# A nanobody against the ribonuclease P protein component

The nanobody covers a mostly helical surface where small alanines lie among charged side chains. This surface belongs to the ribonuclease P protein component of Candidatus Kaiserbacteria. All structures and effects described here come from computation, not experiment.

Target: MTRDVRLKRADVAAFGRPSKRFHGALFSLSVAPLPPVRQWAYACIVSKRVAGKATHRNRIKRRCREAARRSLKEFPPQKPAALVFRAKEAAGEATFADIDADVRALVDKIARTGYNLSQ

Starting nanobody: QVQLQESGGGLVQAGGSLRLSCAVSGITFSRLALYWYRQAPGKQRELVAIILSIGLTDYADSAKGRFTISRDNTKNTVYLQMDNLKPEDTAVYYCNALSDYGSYWGQGTQVTVSS

Folding the sequences together gives this model.
């Protein structure tokens, strides 16, 4: 995936409280509006509580980002959206198939509910 | 070749129960993540439940408290127990499996809930 679809860390912090939050088995997902110059952007966050070794955290991040890329192509959001996936502790033990499945289910849910970010 | 075969659908009275099964062959079942989806006429397919290879589950809000997904790795089968069924649960139910290499779908089983 290209860097132009990733949210920078500063952009993630600027969301503060997300306008809508969804929970999967391995990740929580925060969704915010995105300017319409692109249909989506995403970030995957993995803390030390999920995996102590940086190499392990980076592997989880890469699996999450790949899953998000595939899932957003399959289930594009109805409105431009920024998506922040935050790994839960269970993600540290997950297979790629499990990560992909959880991320896909979250993205599918966003695409179908027509979430309202203005609250 | 990977095959998913759903069964257990049918006609049931509102308030009743059904148990759907999906038998999977041609792939290592224990590594799969498994979903149940449903699609009512004229509506988009929607996620009902997911069970991960590590056994963790999640449900759509419409299914929580009424439906239970489970798996039996010795029988290569994923189940959906559906209790307190309502007419709005009427749909074709699809089994979906996700591996490291791809996604596989069953042909679906019809569930019809009469009032």
């Amino acid at each position: 995936m290209t860097r132009d679809v990733r949210l920078k860390r500063a952009d993630v912090a600027a969301f503060g409280r997300p306008s809508k939050r969804f929970h999967g088995a391995l990740f929580s997902l925060s969704v915010a509006p995105l300017p319409p110059v692109r249909q989506w952007a995403y970030a995957c966050i993995v803390s030390k509580r999920v995996a102590g070794k940086a190499t392990h955290r980076n592997r989880i991040k890469r699996r999450c980002r790949e899953a998000a890329r595939r899932s957003l192509k399959e289930f594009p959001p109805q409105k431009p959206a920024a998506l922040v996936f935050r790994a839960k502790e269970a993600a540290g033990e997950a297979t790629f198939a499990d990560i992909d499945a959880d991320v896909r289910a979250l993205v599918d849910k966003i695409a179908r509910t027509g979430y309202n970010l203005s609250q | 070749q990977v095959q998913l075969q759903e069964s257990g659908g049918g006609l049931v009275q509102a308030g009743g129960s059904l148990r759907l099964s999906c038998a999977v062959s041609g792939i290592t079942f224990s590594r799969l993540a498994l979903y149940w989806y449903r699609q009512a006429p004229g509506k988009q397919r929607e996620l009902v439940a997911i069970i991960l290879s590590i056994g963790l589950t999640d449900y759509a809000d419409s299914a929580k408290g009424r439906f239970t997904i489970s798996r039996d790795n010795t029988k290569n089968t994923v189940y959906l127990q559906m209790d307190n069924l309502k007419p709005e649960d009427t749909a074709v139910y699809y089994c979906n499996a996700l591996s490291d290499y791809g996604s596989y779908w069953g042909q679906g089983t019809q569930v019809t809930v009469s009032s």

Numbering is sequential along each chain, with no antibody scheme. At the start, binder Tyr35, Ile50 and Leu98 gather around target Ala101, while the CDR2 loop hydrogen-bonds to target Asp98. Each round alters the baseline, meaning the best design so far.

## 1. p.Ile54Gly/p.Asp58Tyr

In CDR2, the backbone of Ile54 hydrogen-bonds to target Asp98, and Asp58 grazes target His23, Gly24 and Lys109. With both swaps, the binder is predicted to grip far worse. It has no reliable placement, and neither swap can be singled out. The baseline stays.

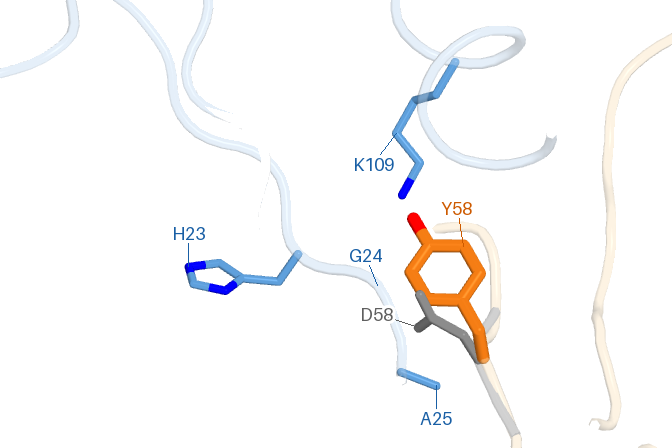
Binder p.Asp58Tyr on the baseline pose near target His23, Gly24 and Lys109, with the old side chain gray, the new one orange and target residues blue. Dashes in these pictures mark polar contacts in a single prediction; a bond that most other predictions lack is treated as absent in the text.

## 2. p.Ser53Thr

Ser53 in CDR2 hydrogen-bonds to target Asp98 through both backbone and side chain. When this swap is applied, contact with the target should strengthen. Threonine keeps those bonds and also rests against Asp98, probably through its added methyl group. Elsewhere, binder Tyr37 meets target Asp108, and binder Asp100 trades a bond to target Ala97's backbone for a salt bridge with target Arg63, despite nearing the target's own Asp100. The swap is kept.

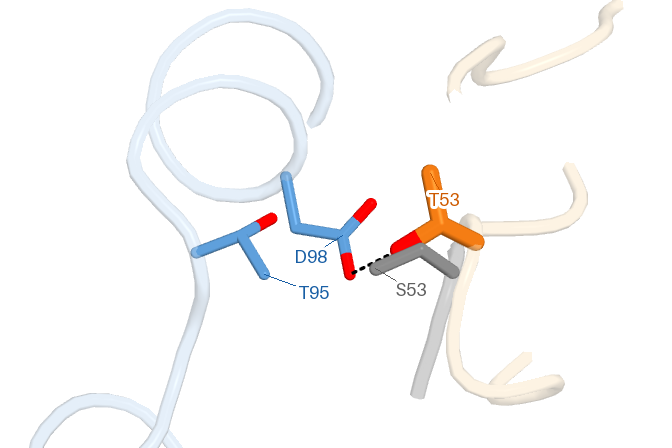
Binder p.Ser53Thr beside target Thr95 and Asp98.

## 3. p.Ile54Lys

Binder Ile54 meets target Asp98 through a backbone hydrogen bond. Following the swap, the modelled complex shows improved binding. Lys54 bonds instead to the backbone of target Glu93, which a long side chain tipped with a donor may be well suited to reach. It joins the baseline.

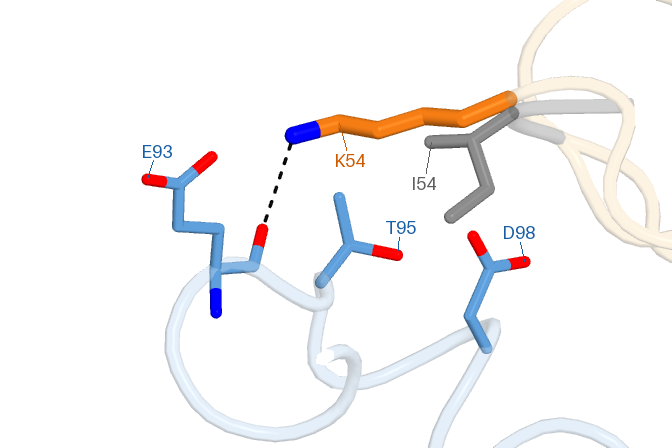
Binder p.Ile54Lys with target Glu93, Thr95 and Asp98.

## 4. p.Asp58Tyr/p.Ser99Thr

Binder Asp58 now lies against target Gly24 and forms a salt bridge with target Lys109, while Ser99 in CDR3 has no steady partner. By the model's reckoning, this variant is a far weaker binder than the baseline. No dependable structure emerges to show why, and both swaps are dropped.

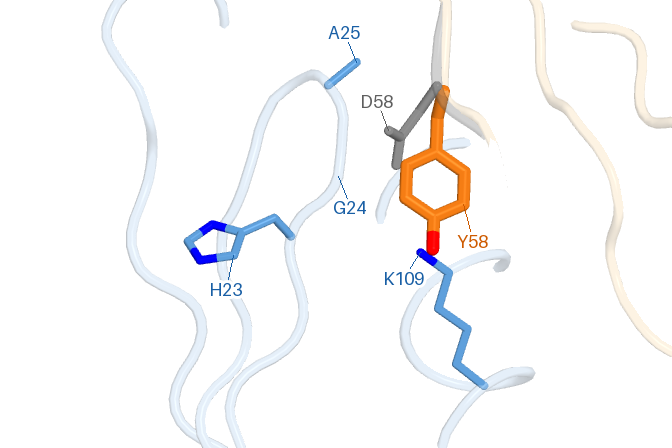
Binder p.Asp58Tyr overlaid on the baseline pose by target Gly24 and Lys109.

## 5. p.Asp58Tyr

This swap alone replaces the aspartate that touches target Gly24 and Lys109. With it, predicted binding weakens sharply, and the binder's position becomes uncertain. That is enough to account for round 4. In this baseline, tyrosine may sacrifice the salt bridge without finding a substitute, and it is not kept.

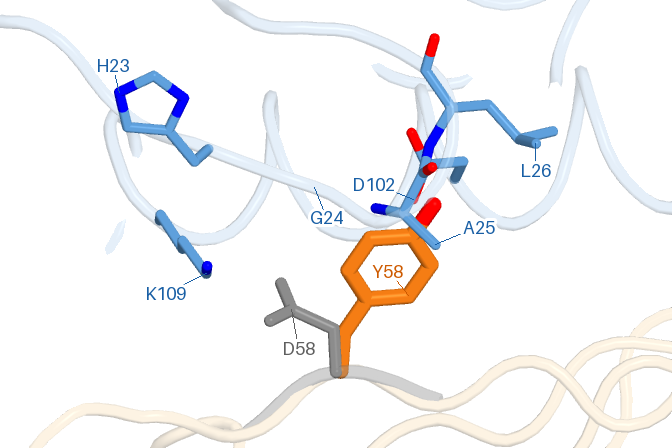
Binder p.Asp58Tyr on the baseline pose among target Gly24, Leu26, Asp102 and Lys109.

## 6. p.Leu98Gly

Leu98 in CDR3 nestles against target Asp100, Ala101 and Arg104. With glycine there, the binder is expected to grip far worse. Gly98 only brushes target Ala97, and binder Tyr37 and Ser103 lose their hydrogen bonds to target Asp108 and Arg104, respectively. Removing the side chain likely leaves a gap that new contacts elsewhere cannot offset. Leucine stays.

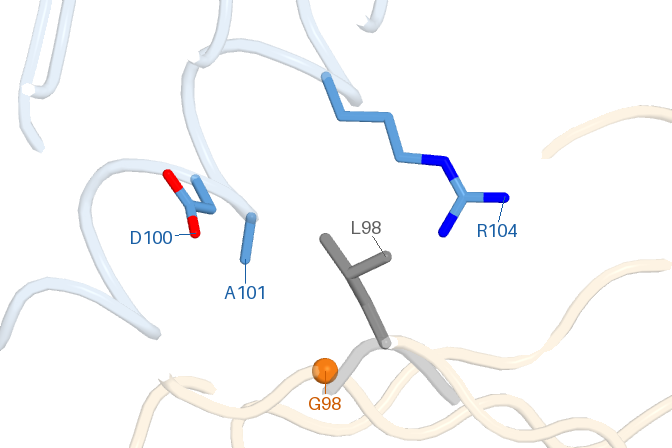
Binder p.Leu98Gly facing target Asp100, Ala101 and Arg104.

## 7. p.Ser99Thr

Binder Ser99 makes no lasting contact with the target. When this swap is applied, predicted binding remains about the same. Threonine just skims target Arg70, apparently too lightly to matter. The baseline keeps serine.

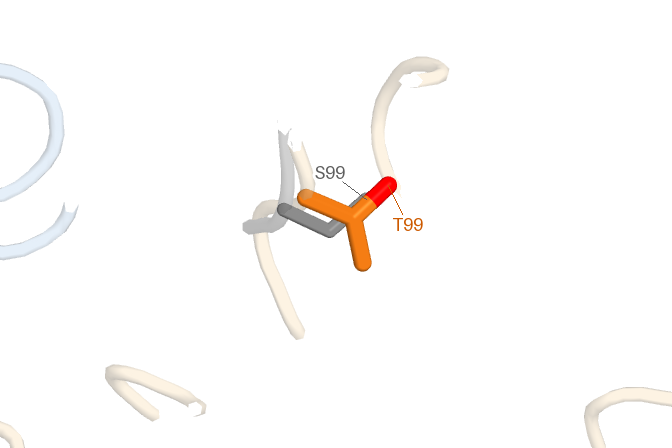
Binder p.Ser99Thr, with no target residue close enough to draw.

## 8. p.Asp58Tyr/p.Leu98Phe

Binder Asp58 touches target Gly24 and Lys109, and binder Leu98 touches target Asp100, Ala101 and Arg104. Following both swaps, the computed complex shows improved binding.

The nanobody shifts on the target. Phe98 lies against target Arg70, Phe96, Ala97 and Asp100. Tyr58 runs along target Ala105, Asp108 and Lys109, hydrogen-bonding to Asp108. Binder Tyr35 gains a bond to target Asp100, while binder Tyr37 loses its bond to Asp108 and reaches target Phe75.

Since Tyr58 alone does badly, the larger ring at 98 probably favors a pose that accommodates it. Phe98 is not tested alone, so credit goes to the pair, and both enter the baseline.

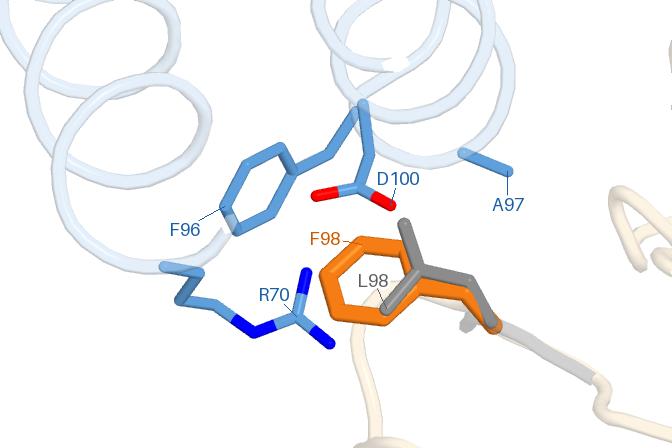
Binder p.Leu98Phe, with the old binder laid onto the variant's pose, by target Arg70, Phe96, Ala97 and Asp100.

## 9. p.Thr53Arg

Binder Thr53 holds target Asp98 through hydrogen bonds and close packing. The model rates the arginine variant a far weaker binder than the baseline and cannot place it reliably. Although its charge complements aspartate, arginine is probably too long for this close fit. Threonine stays.

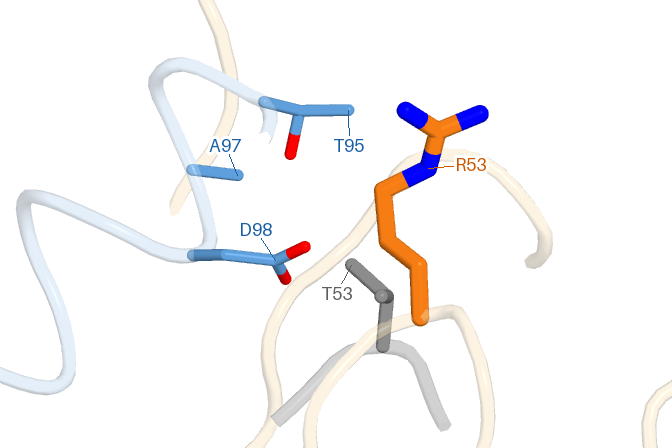
Binder p.Thr53Arg near target Thr95, Ala97 and Asp98.

## 10. p.Thr53Ser/p.Tyr58Asp

These swaps restore the starting residues where Thr53 meets target Asp98 and Tyr58 meets target Ala105, Asp108 and Lys109. With them, computed binding weakens greatly, leaving no clear pose. Both remove packing surface, and aspartate might repel target Asp108, but their shares cannot be separated. Neither is kept.

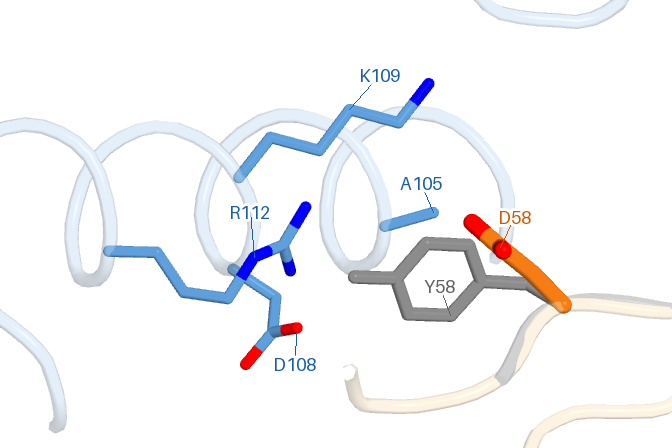
Binder p.Tyr58Asp on the baseline pose beside target Ala105, Asp108 and Lys109.

## 11. p.Tyr58Trp

Binder Tyr58 lies along the target helix and bonds to its Asp108. With tryptophan, the binder is predicted to grip far worse, and no settled arrangement appears. The double ring may be too bulky, and it lacks tyrosine's hydroxyl. The baseline is unchanged.

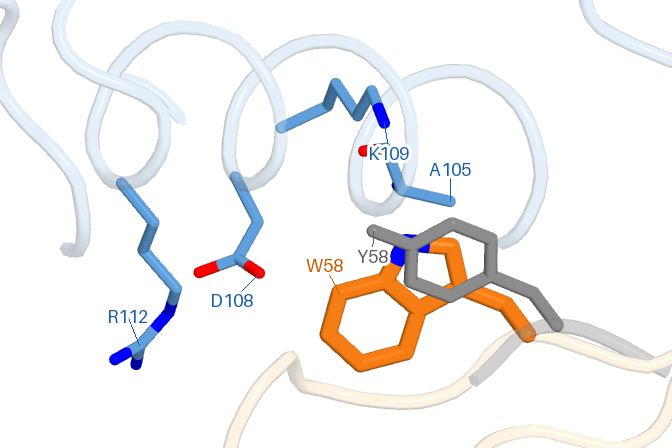
Binder p.Tyr58Trp with target Ala105, Asp108, Lys109 and Arg112.

## 12. p.Tyr58Phe/p.Ser99Tyr

Binder Tyr58 bonds to target Asp108, while binder Ser99 now grazes target Ala97. When both swaps are applied, contact with the target should weaken severely. The docking is uncertain, and the cause could be the missing hydroxyl at 58, the added bulk at 99, or both. The pair is discarded.

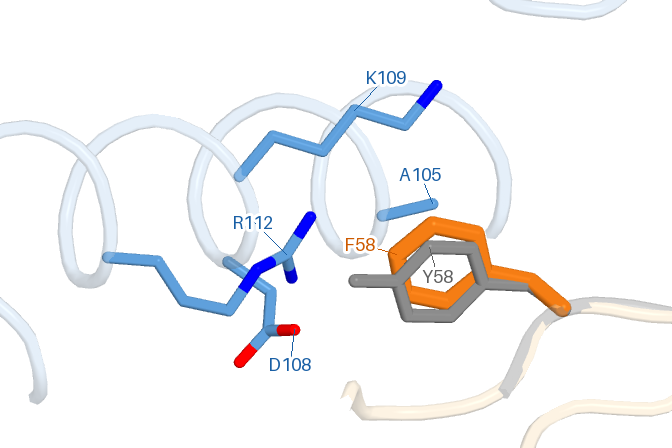
Binder p.Tyr58Phe overlaid on the baseline pose near target Ala105, Asp108 and Lys109.

## 13. p.Phe98Tyr

Binder Phe98 sits among target Arg70, Phe96, Ala97 and Asp100. Following the swap, the modelled complex shows badly impaired binding and no trustworthy geometry. Only a hydroxyl is added, which suggests that the site lacks room or a partner for a polar tip. Phenylalanine stays.

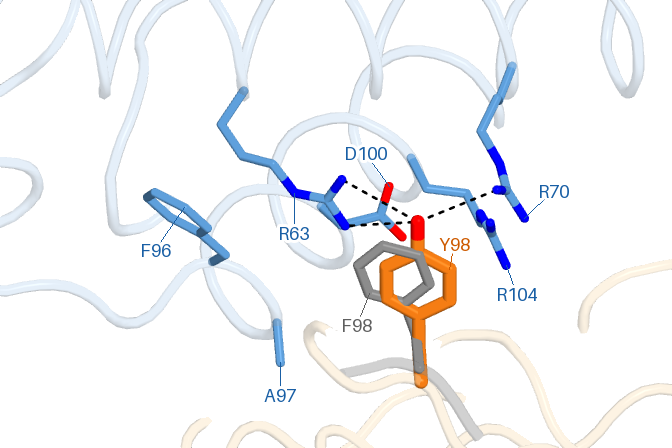
Binder p.Phe98Tyr among target Arg70, Phe96, Ala97 and Asp100.

## 14. p.Thr53Asp

Binder Thr53 hydrogen-bonds to target Asp98. By the model's reckoning, the aspartate variant binds far more weakly than the baseline, with no convincing placement. Replacing a hydroxyl donor with a negative charge probably repels Asp98. The swap is dropped.

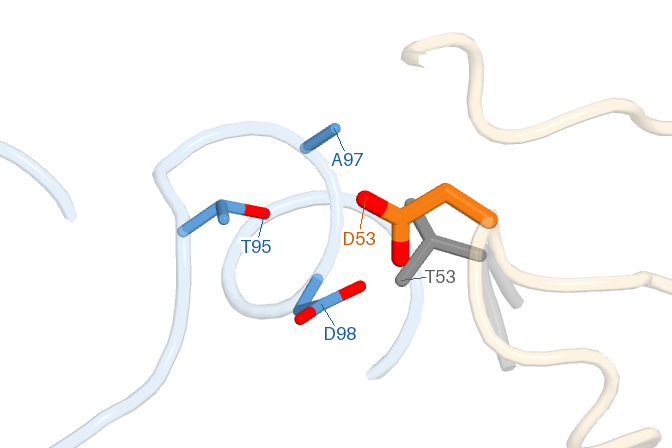
Binder p.Thr53Asp next to target Thr95, Ala97 and Asp98.

## 15. p.Ser103Met

Ser103 in CDR3 lightly touches target Arg70. With methionine, predicted binding falls steeply. Met103 leans on target Arg70 and Arg104, and binder Asn96 gains a bond to Arg104, but binder Leu47 and Ile50 lose their contact with that arginine. This may be a poor trade, though the contacts do not clearly explain so large a loss. Serine stays.

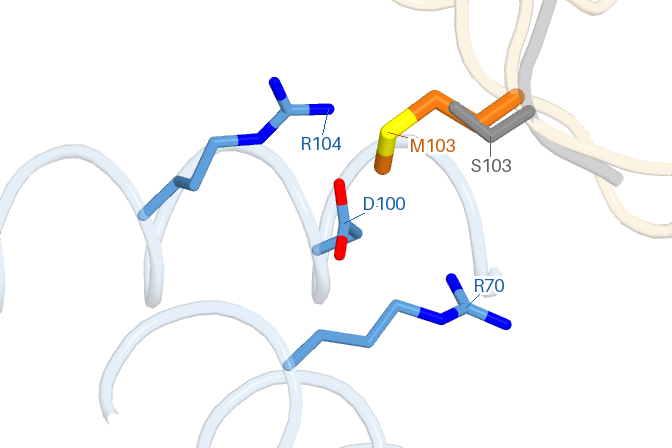
Binder p.Ser103Met with target Arg70, Asp100 and Arg104.

## 16. p.Tyr35Phe/p.Phe98Pro

Tyr35 in CDR1 hydrogen-bonds to target Asp100 and the backbone of target Ala101, while binder Phe98 fills the site beside target Phe96. With both swaps, the binder is expected to grip far worse, and its pose is unresolved. The lost hydroxyl, the lost aromatic ring or proline's constraint on the loop could each contribute. Neither swap is kept.

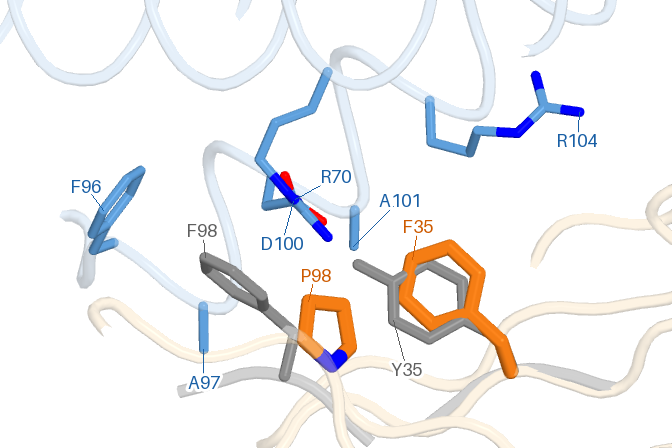
Binder p.Tyr35Phe/p.Phe98Pro on the baseline pose by target Arg70, Phe96, Asp100 and Ala101.

## The resulting design

The best design is the baseline from round 8, carrying p.Ser53Thr/p.Ile54Lys/p.Asp58Tyr/p.Leu98Phe. It is predicted to bind far better than the starting nanobody, with a confidently modelled interface.

Final nanobody: QVQLQESGGGLVQAGGSLRLSCAVSGITFSRLALYWYRQAPGKQRELVAIILTKGLTYYADSAKGRFTISRDNTKNTVYLQMDNLKPEDTAVYYCNAFSDYGSYWGQGTQVTVSS

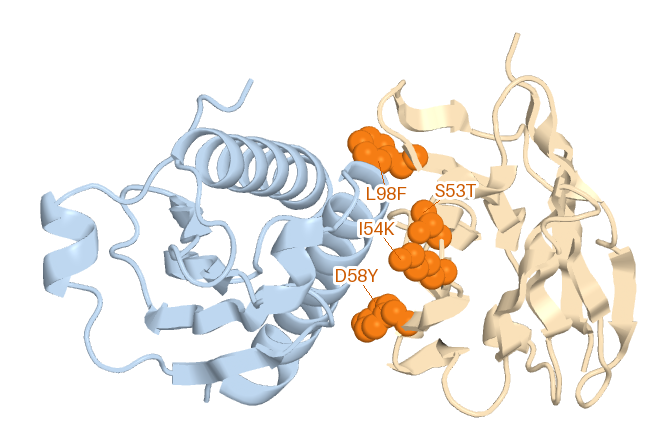
The whole final complex, with the target pale blue, the binder pale orange and the side chains that differ from the start as orange spheres.

## What this target wants from a binder

The predictions favor aromatic side chains laid along the target helix from Phe96 to Lys109. On the binder, that means phenylalanine at 98 together with tyrosine at 58, which bonds to target Asp108. Between them, binder Tyr35 and Ile50 cover target Ala101 and Arg104. Binder position 53 does best with threonine, a small hydroxyl donor for target Asp98, and lysine is preferred to isoleucine at 54. Salt bridges from binder Asp100 to target Arg63 and from binder Arg45 to target Glu74 complete the modelled interface, though neither is tested directly.

In the binder, the predictions disfavor arginine or aspartate at 53, glycine or tyrosine at 98, tryptophan at 58 and methionine at 103. They also disfavor Tyr58 while position 98 remains leucine, so those two positions are best chosen together.